Substitutions in a nanobody against SpoVG

The starting design is a nanobody that sits across strand, loop and helical surfaces of its target, the SpoVG protein from Brucesealvirus. All structures and binding effects here are computed, not measured.

Target sequence: MNITSVRVGIIPNPKNSIVGMATIEIDKCLVLSSMKIVEGKNGLFVSMPSMKGKDKEGKDGYRDVFYFMDKSKIDKLNEVIIAEYIKKSGESMEPVSDGDIPF

Starting nanobody: EVQLVESGGGVVQPGRSLRLSCAASGFIFRVYYMHWVRQAPGKGLEWIGNISLRGKTNYNPSLKSLVTISRDDSTNTLYLQMNSLRAEDTAIYYCARLNSGSGSYSSQDYWGKGTLVTVSS

Modelled complex:
């Protein structure tokens, strides 16, 4: 699995821990969008888009629309997206509207 | 593979200064918060502080006046400067890349093997 493109939108004055949005292209054939860049206690991480429904335990809640089953891929995903976030936040600021980042 | 290698430990006299280094490889160093943690003999782990991907530092309040954390992203190196060392600063010093996520987004913690600092007269 190769991430072949990354786009990041910066949230300039975040009201919560979500500081950006991300879209990636995988193997030049799959686009994953609506990922969120989140400021956690020990650094930044990327969360998947979610929707209302049953969670993994069968309880009412939120369920990720997609997820990576191999935890080693989480580090790679975070690195690629956060590297682009750093680059973009050092450039001019363009606000991201609520919702997806256009590809 | 992720590797963290500390160096600069040794025996020092009280009142002296010491600078520890941590060489990082196997990951994109500049996008991670990096941490220093120590363990004195017979004691638990004590968090010293961290440095963000943008260079902002946060310190354990009890150690804030004694330590300075810095990073050099061009050489993938994390530093800990310690001043006015005391016998109670005798410990194994670890550098760490700690999980930044939560729940299903958690990733693995990575620790160096540590470097021993002994402060004795």
């Amino acid at each position: 699995m190769n991430i072949t493109s990354v786009r990041v939108g910066i949230i300039p004055n975040p009201k919560n821990s979500i500081v950006g949005m991300a879209t990636i292209e995988i193997d030049k054939c799959l686009v994953l969008s609506s990922m969120k860049i989140v400021e956690g206690k020990n650094g930044l991480f990327v969360s998947m888009p979610s929707m209302k429904g049953k969670d993994k335990e069968g309880k009412d809640g939120y369920r990720d629309v997609f997820y990576f089953m191999d935890k080693s891929k989480i580090d790679k995903l975070n690195e690629v997206i956060i590297a682009e976030y750093i680059k973009k936040s050092g450039e001019s600021m363009e606000p991201v509207s609520d919702g997806d980042i256009p590809f | 593979e992720v590797q963290l290698v500390e160096s600069g430990g040794g025996v020092v006299q009280p009142g002296r200064s010491l600078r520890l280094s941590c060489a990082a490889s196997g990951f994109i160093f500049r996008v991670y918060y990096m941490h220093w943690v120590r363990q004195a003999p017979g004691k638990g782990l004590e968090w010293i502080g961290n440095i963000s991907l943008r260079g902002k530092t946060n310190y354990n309040p009890s150690l804030k006046s004694l330590v300075t954390i810095s990073r050099d992203d061009s050489t993938n190196t994390l530093y800990l400067q310690m001043n006015s060392l005391r016998a109670e600063d005798t410990a194994i010093y670890y550098c760490a890349r700690l999980n930044s996520g939560s729940g299903s987004y958690s990733s693995q913690d990575y620790w160096g093997k540590g470097t021993l600092v002994t402060v004795s007269s």

Numbering runs sequentially along each chain, without an antibody scheme. CDR1 faces a target helix: Ile28 and Tyr32 hydrogen-bond to Glu79, and Val31 rests against Glu79, Ile82, Ala83 and Ile86. Leu53 of CDR2 spans target Leu44 and Ile86. The binder's Tyr33, His35 and residues 98 to 100 gather around the target's Asn42 and Gly43. From CDR3, Arg97 forms a salt bridge with target Asp75, while Tyr105 lies along target Phe45, Ser47 and Met48. Each mutant is built on, and compared with, the baseline, meaning the best design so far.

1. The p.Tyr33Asn + p.Tyr110Asn mutant is expected to bind far less tightly than the baseline. Tyr33 lies against target Asn42 and Gly43, whereas Tyr110 only grazes Asp75. Losing the ring at 33 is the likelier cause, but the mutant cannot be placed reliably on the target, so its contacts are unknown.

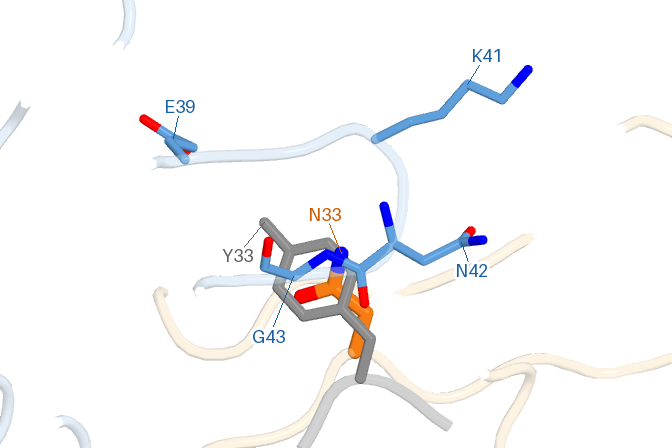
The p.Tyr33Asn site, with the old side chain gray, the new one orange, and target Glu39, Lys41, Asn42 and Gly43 blue. Dashes in these pictures mark polar contacts in a single prediction; the description keeps to bonds found in a majority of the models.

2. For p.Asn99Gln + p.Gly101Ile, predicted binding falls far short of the baseline. Asn99 makes a backbone hydrogen bond to target Asn42, and Gly101 brushes Phe45. No dependable binding geometry emerges for the mutant. A branched side chain replacing glycine could restrict CDR3, though the longer glutamine may also contribute.

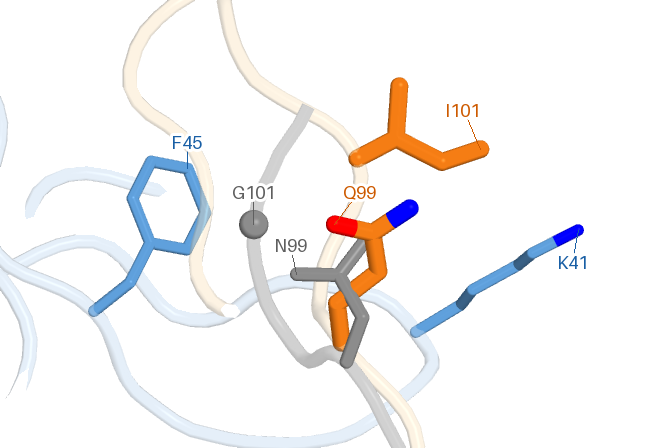
The substitutions p.Asn99Gln + p.Gly101Ile beside target Lys41 and Phe45.

3. With p.Asn99His + p.Ser107Lys introduced, computed affinity holds about steady. His99 keeps the backbone bond to target Asn42, while Lys107 gives up serine's marginal contact with Asp75. Binder Ser100 gains backbone bonds with target residues 41 to 43, and Tyr105 leaves target Phe45. These changes may cancel, and the baseline stays.

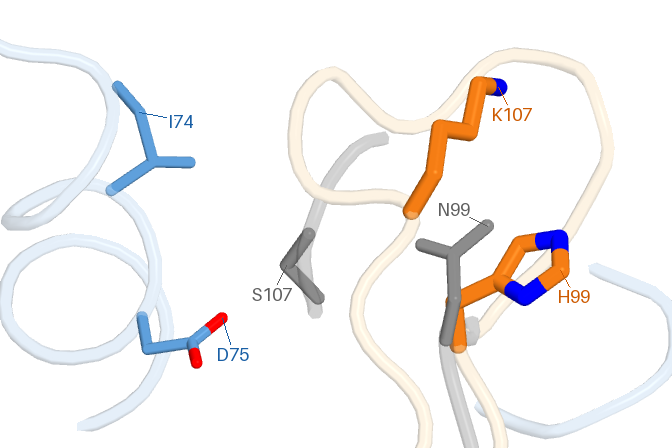
The substitutions p.Asn99His + p.Ser107Lys with target Ile74 and Asp75.

4. Introduce p.Asn99Gly + p.Gln108Glu and you get a decline in predicted binding. Gln108 has no stable target contact to lose, and the mutant's placement is too uncertain to tell whether position 99 still bonds to target Asn42. Glycine might loosen CDR3, but the added negative charge could matter too.

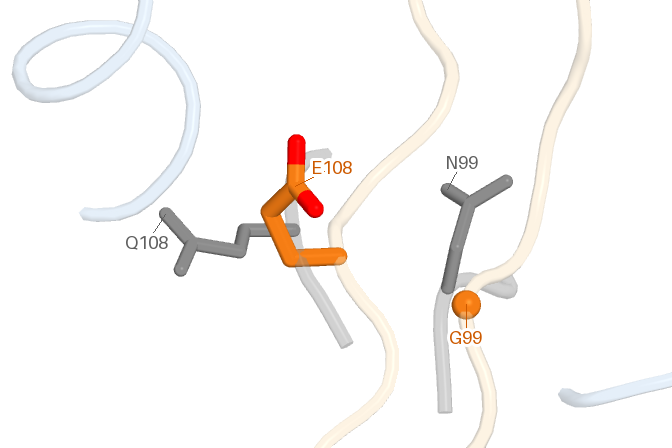
The substitutions p.Asn99Gly + p.Gln108Glu, with no target residue near enough to draw.

5. The p.Ile28Gln + p.Arg54Gly mutant is predicted to bind about as well as the baseline and is not kept. Gln28 loses isoleucine's packing and backbone bond to target Glu79, only skimming it and Ala83. Gly54 drops arginine's faint contacts with target Tyr85 and Ser89. Neither original side chain appears essential here.

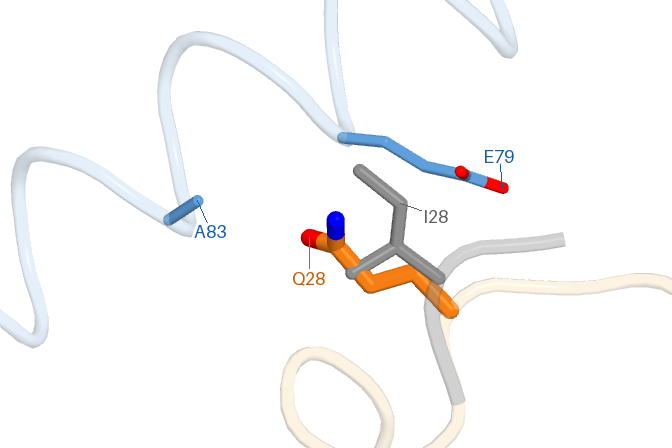
The p.Ile28Gln site beside target Glu79 and Ala83.

6. The pair p.Ser100Pro + p.Tyr105Arg outperforms the baseline in predicted binding and is carried forward. Pro100 loses serine's hydrogen bond to the target's Leu44 backbone, but adds packing against Phe45 and backbone contacts with Lys41, Asn42 and Gly43. Arg105 leaves the tyrosine's site for target Tyr67 and Ile74, replacing a hydrogen bond to Asp64 with a salt bridge. Binder Ser104 now meets Phe45 and Ser106 bonds to Asp75, although Ile28 loses its bond to Glu79. A stiffer loop and the new charge pair could each help.

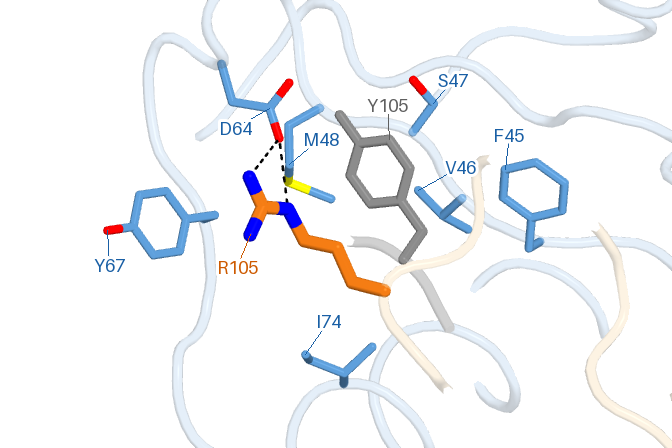
The p.Tyr105Arg site among target Phe45, Ser47, Met48, Asp64, Tyr67 and Ile74.

7. With p.Tyr33Ser + p.His35Gln, modelled affinity falls. In this baseline, Tyr33 hydrogen-bonds to target Glu39 and covers Asn42 and Gly43. Ser33 offers only a bond to the Asn42 backbone, and Gln35 loses histidine's packing there. Among other shifts, binder Arg54 leaves target Tyr85 for a salt bridge with Glu39. The new polar contacts apparently cannot replace the two rings.

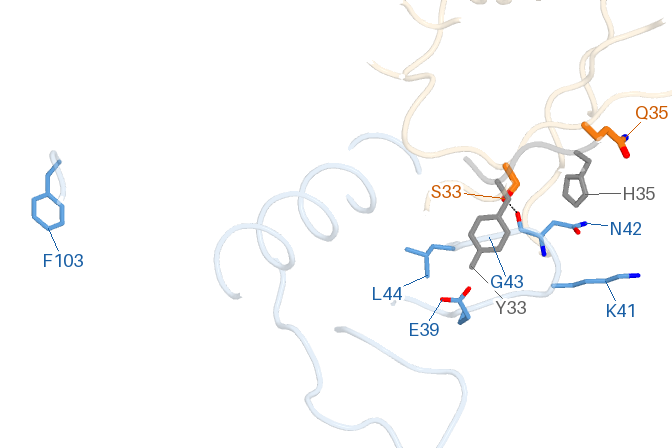
The substitutions p.Tyr33Ser + p.His35Gln near target Glu39, Asn42, Gly43 and Leu44.

8. Make p.Val31Ile + p.Tyr33Ile and predicted binding drops steeply. No trustworthy complex results, so I can only reason from the old contacts. Val31 already sits against the target helix, and isoleucine at 33 has neither the flat ring that covers target Asn42 and Gly43 nor a hydroxyl for Glu39.

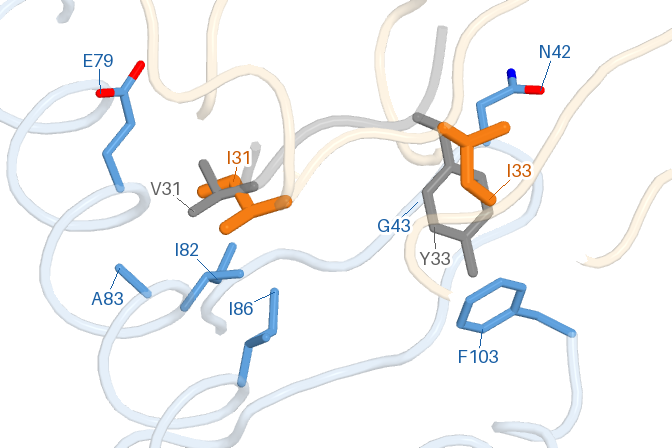
The substitutions p.Val31Ile + p.Tyr33Ile with target Asn42, Gly43, Glu79, Ile82, Ala83 and Ile86.

9. The p.Ile28Thr + p.Arg54Phe mutant is expected to bind more tightly and becomes the baseline. Thr28 keeps the packing against target Glu79 and adds a hydrogen bond. Phe54 gives up arginine's hydrogen bond to target Tyr85 but spreads over Tyr85, Ile86 and Ser89. Both make chemical sense: a hydroxyl beside a carboxylate, and an aromatic ring on a largely nonpolar helix face.

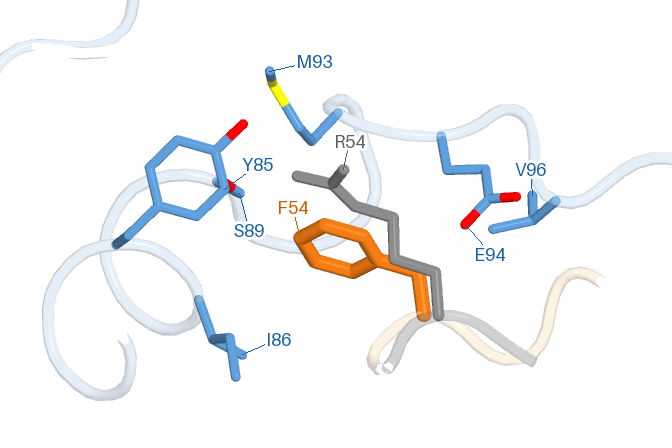
The p.Arg54Phe site beside target Tyr85, Ile86 and Ser89.

10. Against that baseline, p.Phe54Lys + p.Pro100Ser underperforms in computed binding. Lys54 retains only a glancing contact with target Ile86. Ser100 keeps proline's contacts and adds bonds to the backbone of target Gly43 and Leu44. Lost aromatic packing is the visible cost, while any penalty from a more flexible CDR3 is conjecture.

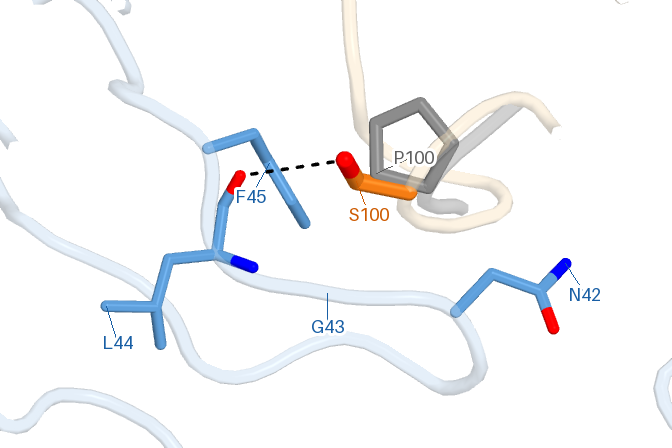
The p.Pro100Ser site with target Asn42, Gly43, Leu44 and Phe45.

11. With p.Ser104Pro + p.Arg105Tyr in place, predicted affinity is about unchanged, and the baseline stays. Tyr105 returns to target Phe45, Ser47 and Met48, exchanging the Asp64 salt bridge for a hydrogen bond. Pro104 loses serine's packing against Phe45, and binder Pro100 loses its backbone contacts with Lys41 and Asn42. Position 105 seems to have two workable arrangements, which hints that Pro100 mattered in mutant 6.

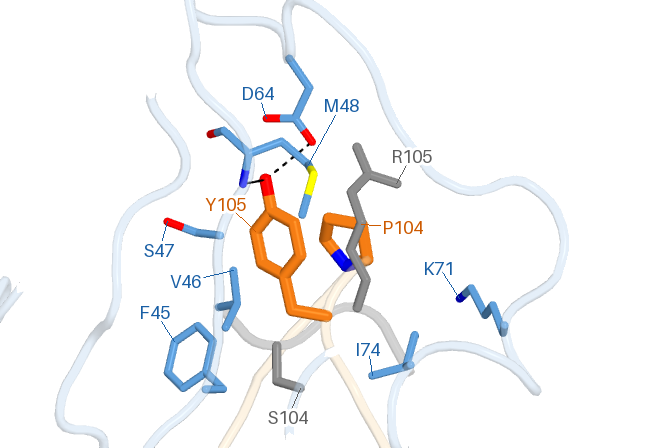
The substitutions p.Ser104Pro + p.Arg105Tyr among target Phe45, Ser47, Met48, Asp64, Lys71 and Ile74.

12. Introduce p.Asn99Pro + p.Pro100Ser and the result is a large predicted loss of binding. Pro99 preserves the backbone bond to target Asn42. Ser100 still lies against Gly43 and Phe45 but lacks the backbone contacts with Lys41 and Asn42. Farther along, binder Ser104 and Ser106 release target Phe45 and Asp75, suggesting that moving the proline by one position distorts CDR3.

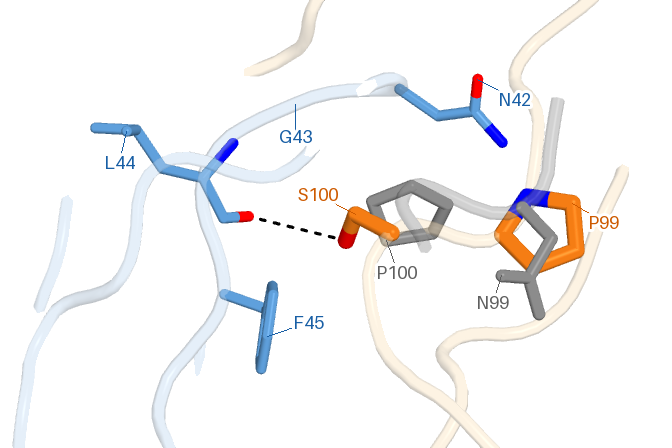
The substitutions p.Asn99Pro + p.Pro100Ser beside target Asn42, Gly43, Leu44 and Phe45.

13. The p.Phe27Asn + p.Arg30Met mutant is predicted to bind far more weakly than the baseline. Phe27 only brushes target Glu79, as Arg30 does Ala83 and Ile86, and the mutant has no reliable placement. These contacts do not explain the loss. Phe27 often supports the fold of CDR1, so the damage may be indirect.

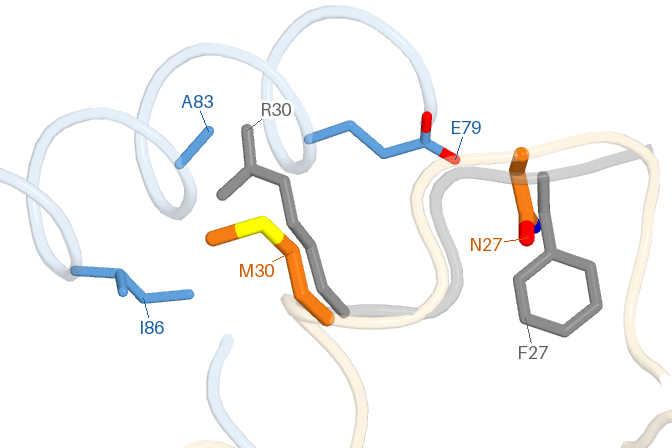
The substitutions p.Phe27Asn + p.Arg30Met near target Glu79, Ala83 and Ile86.

14. The pair p.Leu53Val + p.Asn58Lys beats the baseline in modelled binding, and both are kept. Val53 holds target Ile86 but no longer reaches Leu44, which binder Tyr33 and Pro100 now contact. His35 also gains a bond to the target's Asn42 backbone. The smaller valine may let its neighbours settle closer. Neither residue at 58 makes a lasting target contact, though an indirect contribution remains possible.

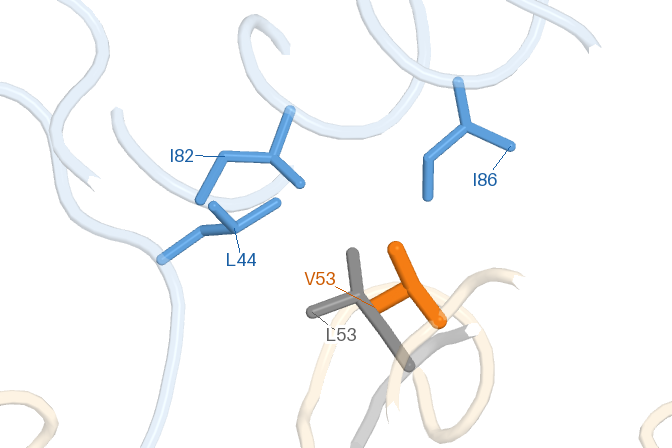
The p.Leu53Val site with target Leu44, Ile82 and Ile86.

15. With p.Val53Leu + p.Gly103Ser introduced, computed affinity falls. Leu53 regains target Leu44 while binder Tyr33 loses it. Pro100 also loses its backbone contact with target Gly43, and Arg105 comes off Ile74. Position 103 only skims target Phe45 either way. This fits the idea that leucine crowds its neighbours, although replacing a loop glycine could carry its own cost.

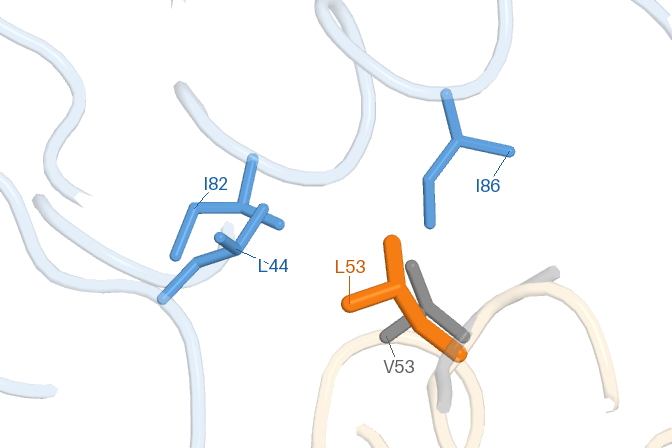
The p.Val53Leu site with target Leu44, Ile82 and Ile86.

16. Put in p.Tyr33Phe + p.Pro100Asn and you get weaker predicted binding. Phe33 still covers target Asn42 and Gly43, but it has no hydroxyl for Glu39 and loses Leu44. Asn100 keeps proline's packing and bonds to the target's Leu44 backbone, while giving up the backbone contacts with residues 41 to 43. Either substitution could be responsible.

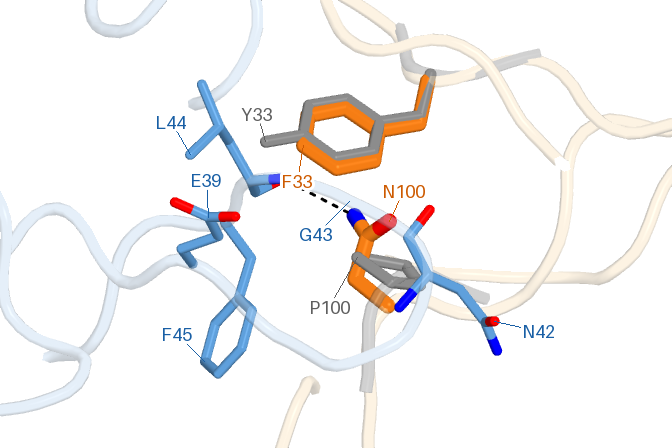
The substitutions p.Tyr33Phe + p.Pro100Asn beside target Glu39, Asn42, Gly43, Leu44 and Phe45.

17. The p.Val31Ile + p.Gly103Arg mutant is expected to bind less tightly than the baseline. Ile31 touches the same target helix residues as valine, and Arg103 makes fuller contact with target Phe45 than glycine does. However, binder Tyr32 loses both its hydrogen bond and its packing with Glu79. The extra methyl group at 31 may push this neighbour away from the helix.

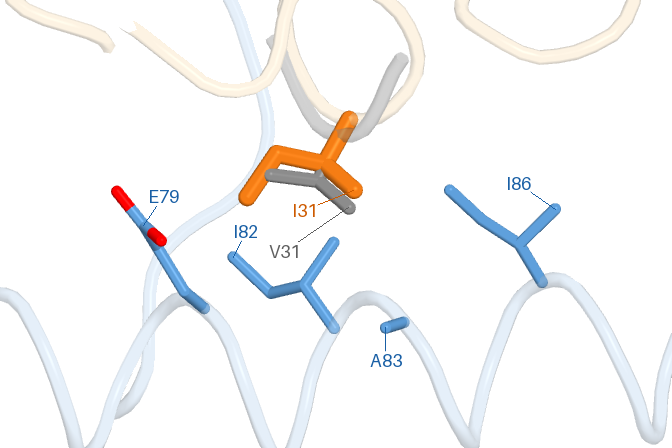
The p.Val31Ile site against target Glu79, Ile82, Ala83 and Ile86.

18. For p.Phe54Arg + p.Pro100Ser, predicted binding stands far below the baseline. Arg54 replaces the ring's broad contact with the target helix by a hydrogen bond to Ser89. Ser100 retains the backbone contacts and bonds to target Leu44, but neither it nor binder Tyr33 packs against that residue any longer. As in mutant 10, hydrogen bonds seem a poor exchange for nonpolar contact.

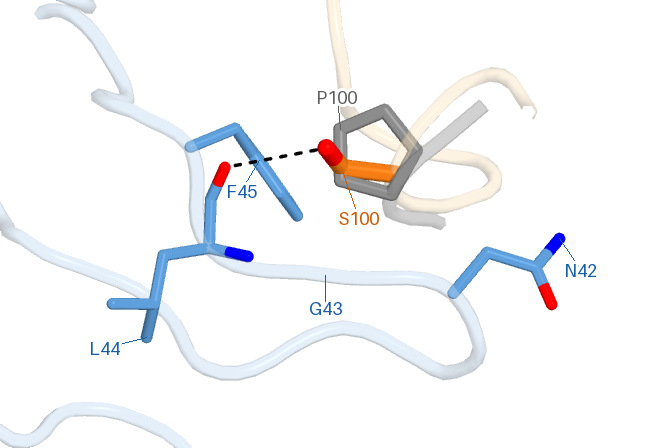
The p.Pro100Ser site beside target Asn42, Gly43, Leu44 and Phe45.

19. With p.Lys58Phe + p.Leu98Gln, modelled affinity falls sharply. Leu98 rests against target Asn42, while Lys58 has no persistent partner on the target. A polar glutamine may disturb the packing around Asn42, but the mutant complex is too uncertain to confirm this or to exclude an effect of Phe58.

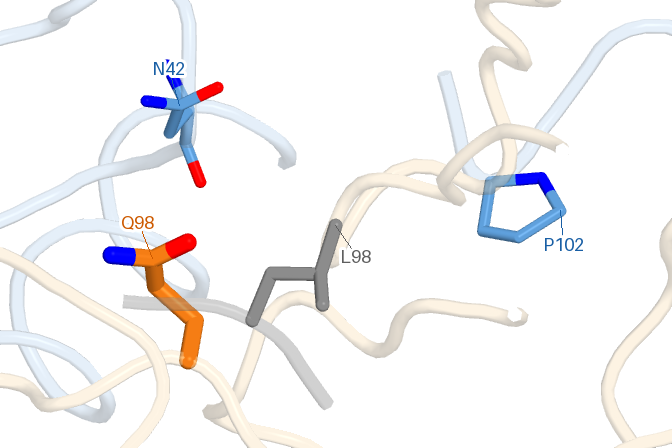
The p.Leu98Gln site near target Asn42 and Pro102.

The best design overall is mutant 14, which carries p.Ile28Thr + p.Leu53Val + p.Arg54Phe + p.Asn58Lys + p.Ser100Pro + p.Tyr105Arg. It is predicted to bind far better than the starting nanobody, and its interface is modelled with confidence.

Final sequence: EVQLVESGGGVVQPGRSLRLSCAASGFTFRVYYMHWVRQAPGKGLEWIGNISVFGKTKYNPSLKSLVTISRDDSTNTLYLQMNSLRAEDTAIYYCARLNPGSGSRSSQDYWGKGTLVTVSS

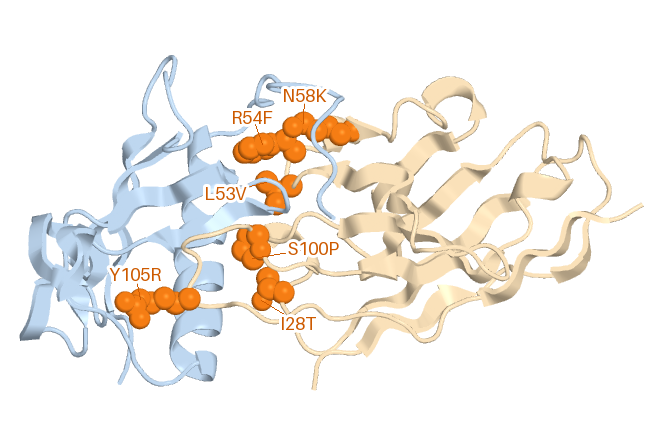
The whole final complex, with the target pale blue, the binder pale orange and side chains that differ from the start as orange spheres.

On the target helix, the predictions favor closely fitted nonpolar side chains flanked by hydrogen-bond donors. The binder's Val31, Val53 and Phe54 gather around target Ile86, with the aromatic ring extending to Tyr85 and Ser89. Thr28 and Tyr32 offer hydroxyls near target Glu79, although position 28 seems fairly tolerant.

Along target Glu39 to Phe45, they favor tyrosine at binder position 33, supplying both ring and hydroxyl, with His35 and Leu98 against Asn42 and proline at 100. Binder position 105 needs less precision: arginine and tyrosine both reach target Asp64 while packing nearby.

The predictions argue against enlarging either valine, putting a long charged side chain back at 54, removing Tyr33, or replacing or shifting Pro100. They also counsel care at lightly contacting positions that may shape the binder's loops, such as Phe27 and Gly101. Because every mutant changes two residues, these single-position preferences are inferences. Taken together, they favor preserving loop shape and packing around target Leu44 and Ile86 over adding hydrogen bonds at their expense.